Mutating a nanobody against flagellar protein FliS

The target was the bacterial flagellar protein FliS: MQNTATYRTNKLNTYLANEILNSSPEKLLIKVFDYAIVSSQKHDIVKTNEAIQQLINALRFDNEEMSAISTGLLRLYQFCQDQMRKRNYDVVKEILVQLRETWINVFRQVNSNGL

The starting nanobody, numbered sequentially like the target, was: EVQLLESGGGLVQAGDSLRLSCAASGRTKVILGMGWFRQAPGKEREFVAAISLVDGITYYADSVKGRFTISRDNAKNTVYLQMNSLKPEDTAIYYCAAQGVRGFLFGLNEDNADYWGQGTQVTVSS

Structure prediction before any mutation:
């Protein structure tokens, strides 16, 4: 599948998304994000950080492509846990919302490829 | 929603130093990293340097390692590019770029930078 100037970015996103999504159900991942977002809005450090820990525990480092993305996600999740401990709830909420949107776009690409 | 404004460009002599600034405004809480690209006449835009606003890790192109330093303001809305030992080959338009979550996750490159500045000209004469 070779397209023009946008092929590199879209194809890489598709490959990396498939590697990540094969490790957990789509619905469960989104529910964990929603729980973390709601908990962060309530300023609940314990519940938010436990939810983020579930996201961390689901990371895969099986190959170089997955490891690159998972390392970035690990760094970001740990940053969120630290920000919660510092009571910077709005920053965590904004990041979790963006991550959720990123995963929805990935799910849309997977569904498009599966159709 | 995010605006980046470069400043500090100009005309200098080979061997001189110059400091570029990039100020971010708007919805800056979505910014997780910032960096610099440059485009010389007739060439493709290339990566220069970046800094993660998550953990402060810095990245440099091989062509500028040891001469350029990227840093951030404590307020994290402004990054600087200190350019020492400038060469005529450094002549280019320098663009500030910023990354949100998507660009952070997939790496900073021309296709994954989420926000761009207008560019500032740096000219290094012999």
């Amino acid at each position: 599948m070779q397209n023009t100037a946008t092929y590199r970015t879209n194809k890489l996103n598709t490959y990396l998304a498939n590697e990540i999504l094969n490790s957990s159900p789509e619905k469960l991942l989104i529910k964990v994000f929603d729980y973390a977002i709601v908990s962060s809005q309530k300023h609940d450090i314990v519940k938010t950080n436990e939810a983020i820990q579930q996201l961390i525990n689901a990371l895969r480092f099986d190959n170089e492509e997955m490891s690159a993305i998972s390392t970035g996600l690990l760094r970001l999740y740990q940053f969120c846990q630290d920000q919660m401990r510092k009571r910077n709830y709005d920053v965590v909420k904004e990041i979790l919302v963006q991550l959720r949107e990123t995963w929805i776009n990935v799910f849309r690409q997977v569904n498009s490829n599966g159709l | 929603e995010v605006q980046l404004l470069e400043s500090g460009g100009g005309l200098v002599q080979a061997g001189d130093s110059l400091r570029l600034s990039c100020a971010a405004s708007g919805r800056t809480k979505v910014i997780l990293g910032m960096g610099w690209f440059r485009q010389a006449p007739g060439k493709e835009r290339e990566f220069v340097a970046a800094i993660s606003l998550v953990d402060g890790i810095t990245y440099y192109a091989d062509s500028v390692k040891g001469r350029f330093t990227i840093s951030r303001d404590n307020a994290k809305n402004t990054v600087y590019l200190q350019m020492n030992s400038l060469k005529p080959e450094d002549t280019a338009i320098y663009y500030c770029a910023a990354q949100g979550v998507r660009g952070f996750l997939f790496g900073l490159n021309e296709d994954n930078a989420d926000y761009w500045g207008q560019g500032t000209q740096v000219t290094v004469s012999s």

All structures and binding outcomes described here were predicted by computer, and none was measured.

The first mutant carried V54H in CDR2, where the nanobody's valine rested against F79 of FliS. Relative to the starting design, which served as the baseline, the predicted effect was negative. The mutant could not be placed on the target with confidence. Histidine is larger and more polar than valine, and it probably made a poorer partner for the phenylalanine ring.

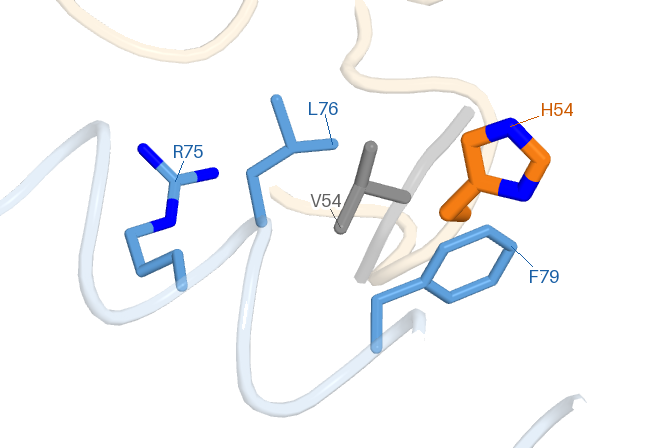
V54H near FliS R75, L76 and F79, with the mutant laid onto the earlier pose, the old side chain in gray, the new one in orange and target residues in blue. Dashes in these pictures mark polar contacts in a single prediction; the text counts only contacts that most of the models share.

The next mutant combined D55M in CDR2 with F104Q in CDR3. D55 only grazed FliS R75, while F104 lay against FliS G72 and L76. The pair had a negative predicted effect and left no reliable pose. A glycine in a helix exposes a flat patch that an aromatic ring can cover, and glutamine may have covered it poorly. However, the charge at position 55 was removed too, so either mutation could have been responsible.

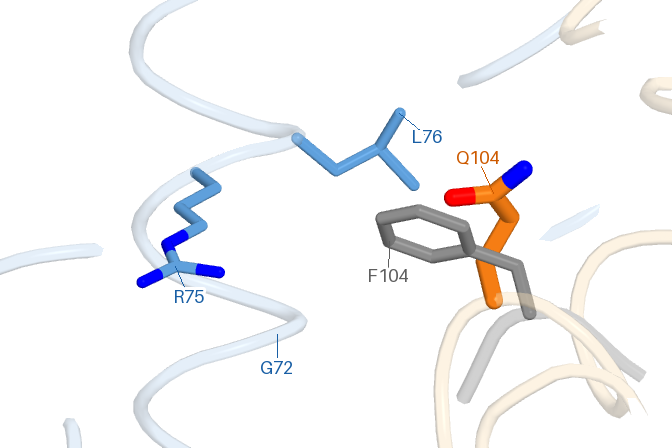
F104Q beside FliS G72, R75 and L76.

D55G was then paired with F106Y. These replaced the aspartate near FliS R75 and a CDR3 phenylalanine that touched FliS I69. Here too the predicted effect was negative, and the binding mode was uncertain. Glycine makes a loop more flexible, and tyrosine adds a hydroxyl that needs water or a hydrogen-bond partner. Either might have carried a cost.

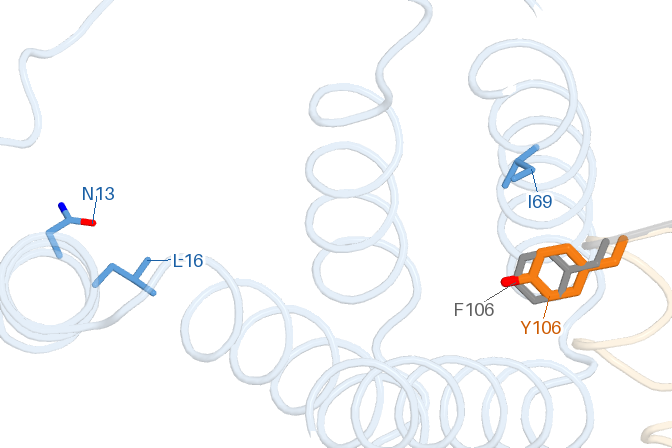
F106Y with FliS N13, L16 and I69.

Another mutant joined D55Q to G100R, altering the same aspartate and a CDR3 glycine that brushed FliS Q98. The prediction was negative, with no dependable pose to inspect. Arginine may have been too large for the glycine's place, or the neutral glutamine may have lost a weak attraction to FliS R75.

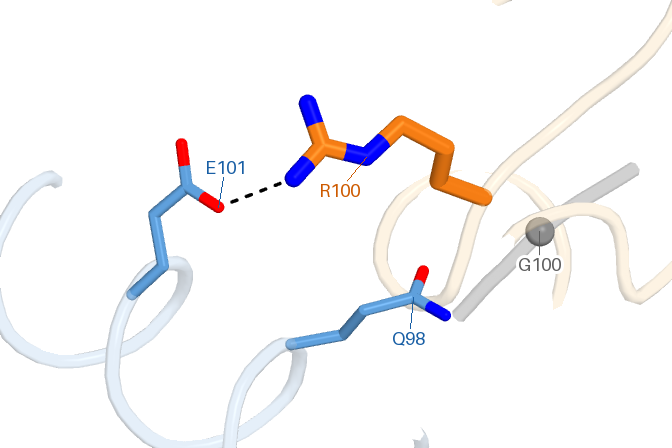
G100R next to FliS Q98 and E101.

F106G, made alone, removed the nanobody ring that contacted FliS I69. The predicted effect was roughly neutral, and the baseline was retained. G106 made only glancing contact with FliS R8, and the nanobody's F104 lost its packing against FliS L76. Those losses did not explain the unchanged outcome, but the ring at 106 was apparently dispensable at this stage.

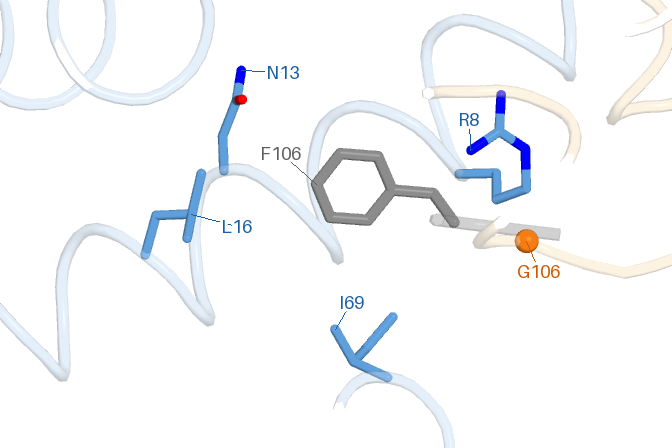
F106G with FliS R8, N13, L16 and I69.

D55I and F106L placed aliphatic side chains at the positions facing FliS R75 and I69, respectively. Their combined predicted effect was negative, and no convincing pose emerged. Every mutant that had removed the charge of D55 had now done worse, which suggested that an acid was useful near the target's arginine. Each had also carried another mutation, so this remained an inference.

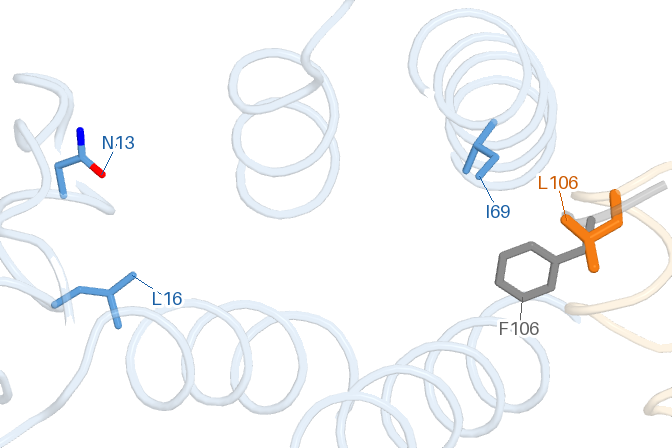
F106L near FliS N13, L16 and I69.

In CDR1, V30K was combined with L32W. V30 lightly touched FliS E94 and Q98, and L32 sat against FliS L76 and I95. The predicted effect came out negative, without a trustworthy placement. Although lysine could in principle pair with the target's glutamate, any such benefit was insufficient. The bulky tryptophan may have crowded the hydrophobic patch, or the lysine may itself have fitted badly.

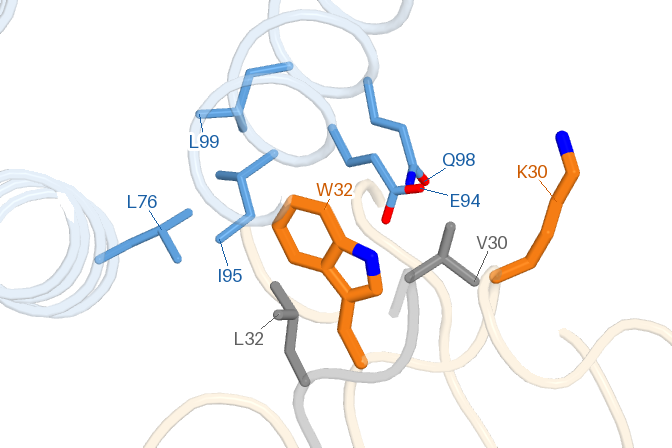
L32W and V30K among FliS L76, E94, I95, Q98 and L99.

The following mutant carried G56D in CDR2 and L108F in CDR3, at positions with no consistent contact with FliS. The predicted effect was positive, and this mutant became the baseline. Neither new residue formed a lasting contact, so the interface offered no direct explanation. The mutations may have influenced the shapes of the loops, but their contributions could not be separated.

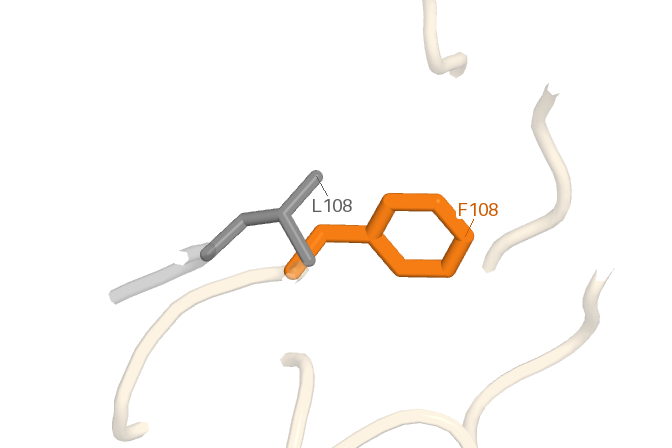
L108F, with no target residue close enough to be drawn.

V101S and L105W both altered CDR3. V101 nestled against FliS L76, I95, Q98 and L99 and made a backbone hydrogen bond to Q98, while L105 met FliS G72 and L73. The predicted effect was strongly negative, and the mutant had no well-defined pose. Serine would supply little of valine's nonpolar surface, and tryptophan would need much more room than leucine. Either change could have disrupted the close fit against the target's helices.

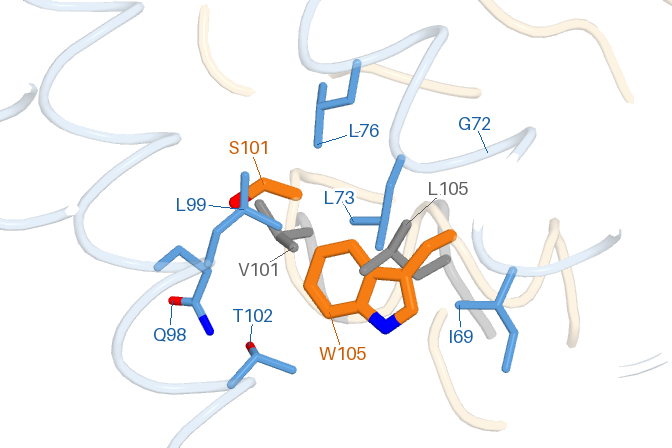
L105W and V101S with FliS I69, G72, L73, L76, Q98, L99 and T102.

L32P in CDR1 was next combined with R102Q in CDR3. L32 touched FliS L76 and I95, whereas R102 had no stable partner on the target. Together they had a positive predicted effect, and both joined the baseline. P32 kept the contact with FliS L76 but not I95, and Q102 now packed against FliS R8 and T102. A neutral glutamine could plausibly approach the target's arginine more easily than another arginine could, and proline may have stiffened CDR1. Neither mutation was tested alone.

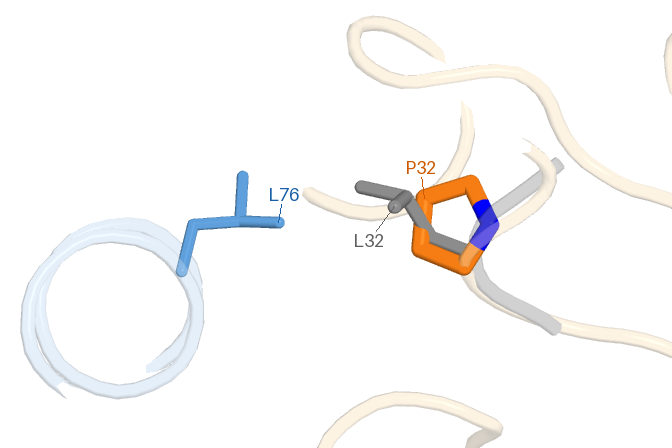
L32P beside FliS L76, with the old binder laid onto the new pose.

The next pair was K29Y in CDR1 and F106D in CDR3. K29 leaned on FliS Q98, and in this baseline F106 lay among FliS R8, K11, L12 and I69. A large negative effect was predicted. Y29 packed against FliS E94 instead, and D106 hydrogen-bonded to FliS K11. The nanobody's Q102 gained a hydrogen bond to FliS N10, and both Q102 and L105 reached FliS L12. However, P32, Q102 and F104 lost their packing on FliS L76, T102 and R75, respectively. The new polar contacts apparently did not repay the lost packing, including that of the ring at 106, which had more neighbors than when glycine was tolerated.

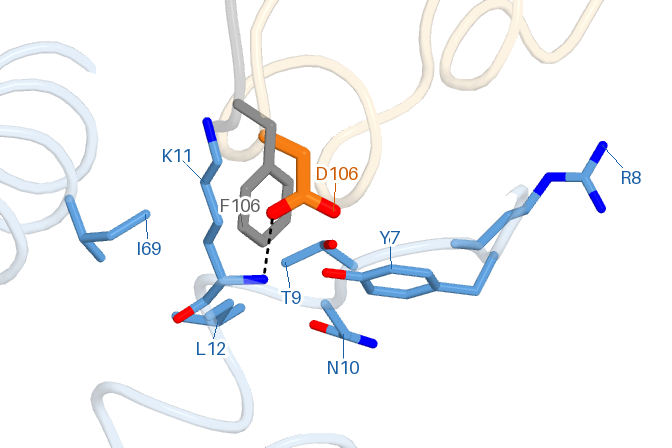
F106D with nearby FliS residues, including R8, N10, K11, L12 and I69.

F106L was tried again, this time with I57M in CDR2, where the isoleucine just reached FliS R75. Against the baseline, with F106 on FliS R8, K11, L12 and I69, the predicted effect was negative. M57 remained a marginal contact, and L106 kept the ring's partners except FliS L12. Elsewhere, Q102 traded FliS T102 for L12, L105 gained FliS L76, and F104 lost FliS R75. Leucine may have filled the site less completely than phenylalanine, although methionine could have contributed.

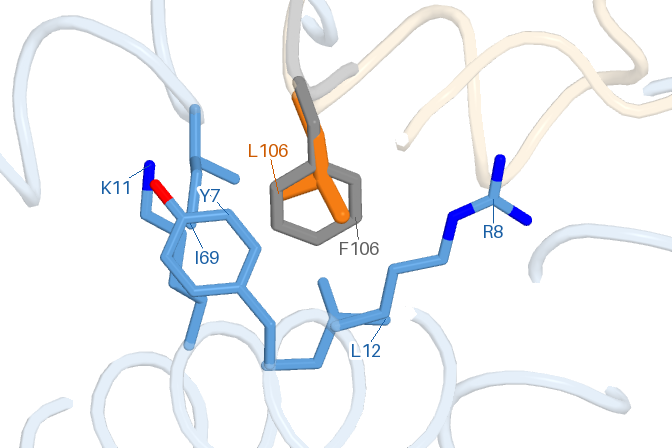
F106L against FliS Y7, R8, K11, L12 and I69.

N112V replaced a CDR3 asparagine that lightly contacted FliS T4 and R8. This single mutation was negative in its predicted effect. V112 made a backbone hydrogen bond to FliS R8, and Q102 gained packing on FliS L12, so the contacts did not account for the decline. A polar side chain may simply have been better suited to the neighborhood of a charged arginine.

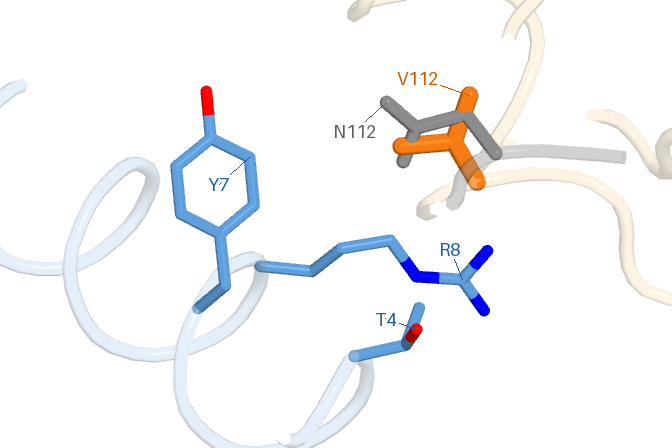
N112V near FliS T4, Y7 and R8.

Q102W and G103L enlarged adjacent CDR3 residues. Q102 rested on FliS R8 and T102, and G103 skimmed FliS R8. The predicted effect was markedly negative, and no pose could be assigned with confidence. The loop may have lacked room for the added bulk, or it may have needed a backbone conformation that glycine adopts most easily.

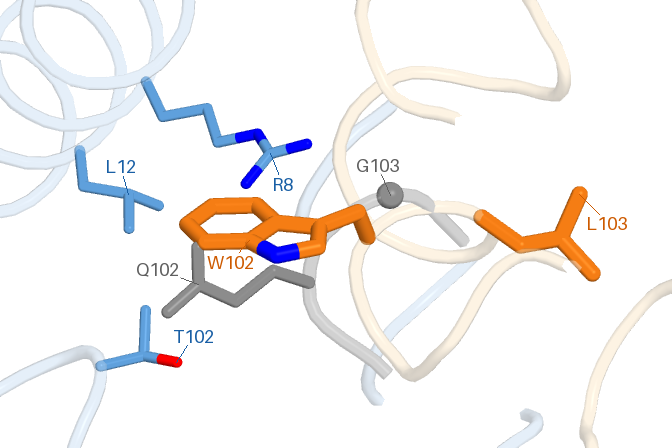
Q102W and G103L with FliS R8, L12 and T102.

In CDR2, S52P was combined with V54T. S52 hydrogen-bonded to FliS R75, and V54 contacted FliS F79. The pair produced a large negative predicted effect. P52 had no regular contact with the target, and F104 also lost FliS R75. T54 stayed on FliS F79, joined by the nanobody's L53, while K29 and V30 gained backbone hydrogen bonds to FliS E94. Losing the serine's hydrogen bond was a plausible cause, though proline's backbone constraint and threonine's polarity may also have mattered.

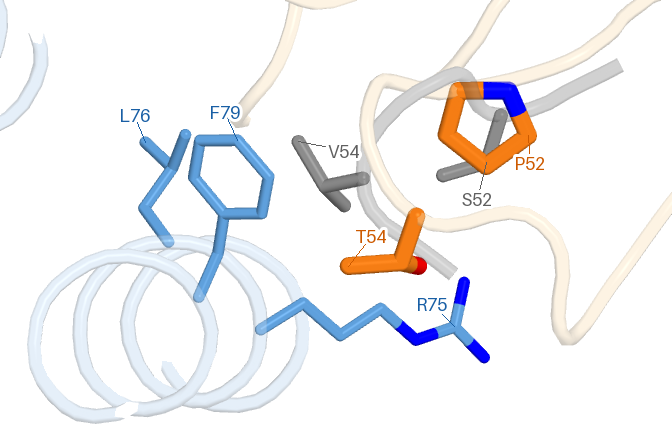
V54T and S52P facing FliS R75, L76 and F79.

V54L and D55E each lengthened a CDR2 side chain while preserving its chemistry. V54 touched FliS F79, and D55 by now formed a salt bridge with FliS R75. The predicted effect was negative. L54 contacted both FliS L76 and F79, and E55 kept the salt bridge, so lost contacts were not the explanation. The longer side chains may have fitted with more strain or given up more freedom on binding.

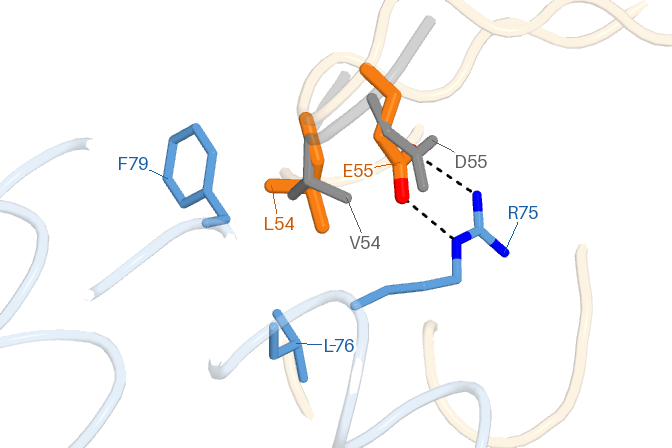
V54L and D55E with FliS R75, L76 and F79.

Y59N replaced a CDR2 tyrosine that made only slight contact with FliS R75. Its predicted effect was positive, and it was added to the baseline. N59 had no persistent contact with the target. Removing the ring may have left the target's arginine more room to meet the nanobody's S52 and D55, but the contacts did not establish this.

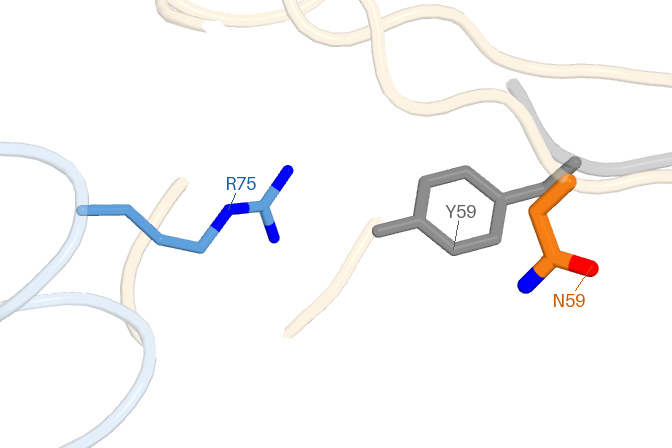
Y59N near FliS R75.

The best design overall carried L32P, G56D, Y59N, R102Q and L108F. It was predicted to be far better than the starting nanobody, although its modelled interface was only moderately certain.

Its sequence was: EVQLLESGGGLVQAGDSLRLSCAASGRTKVIPGMGWFRQAPGKEREFVAAISLVDDITNYADSVKGRFTISRDNAKNTVYLQMNSLKPEDTAIYYCAAQGVQGFLFGFNEDNADYWGQGTQVTVSS

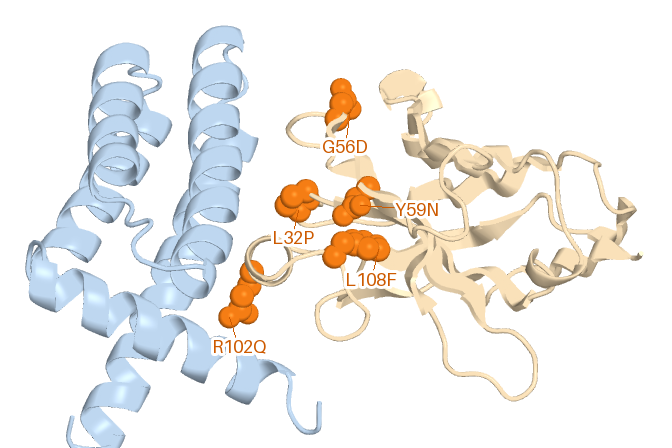
The final complex, with FliS in pale blue, the nanobody in pale orange and the side chains that differ from the start as orange spheres.

Taken together, the predictions favored a closely fitted hydrophobic surface against the FliS helices. CDR3 supplied most of it, with V101 on FliS Q98 and L99, F104 on FliS G72, R75 and L76, and L105 on FliS G72 and L73. The aromatic F106, dispensable at first, appeared useful once it lay among FliS R8, K11, L12 and I69. Compact nonpolar residues completed the surface, with V30 on FliS V91, E94 and I95, P32 on FliS L76, and V54 on FliS F79.

Around the target's arginines, the predictions favored polar and acidic partners. FliS R75 took a hydrogen bond from the nanobody's S52 and a salt bridge from D55. FliS R8 was met by packing from Q102, a hydrogen bond from N112 and a salt bridge from D114. Positions with little direct contact, such as 56, 59 and 108 of the nanobody, were also worth varying.

The predictions disfavored mutants that put tryptophan at nanobody positions 32, 102 or 105, made positions 54, 101 or 104 polar, or removed the polar groups at 52, 55 or 112. Most of that evidence came from paired mutations, so it pointed to preferences more than to firm rules for each position.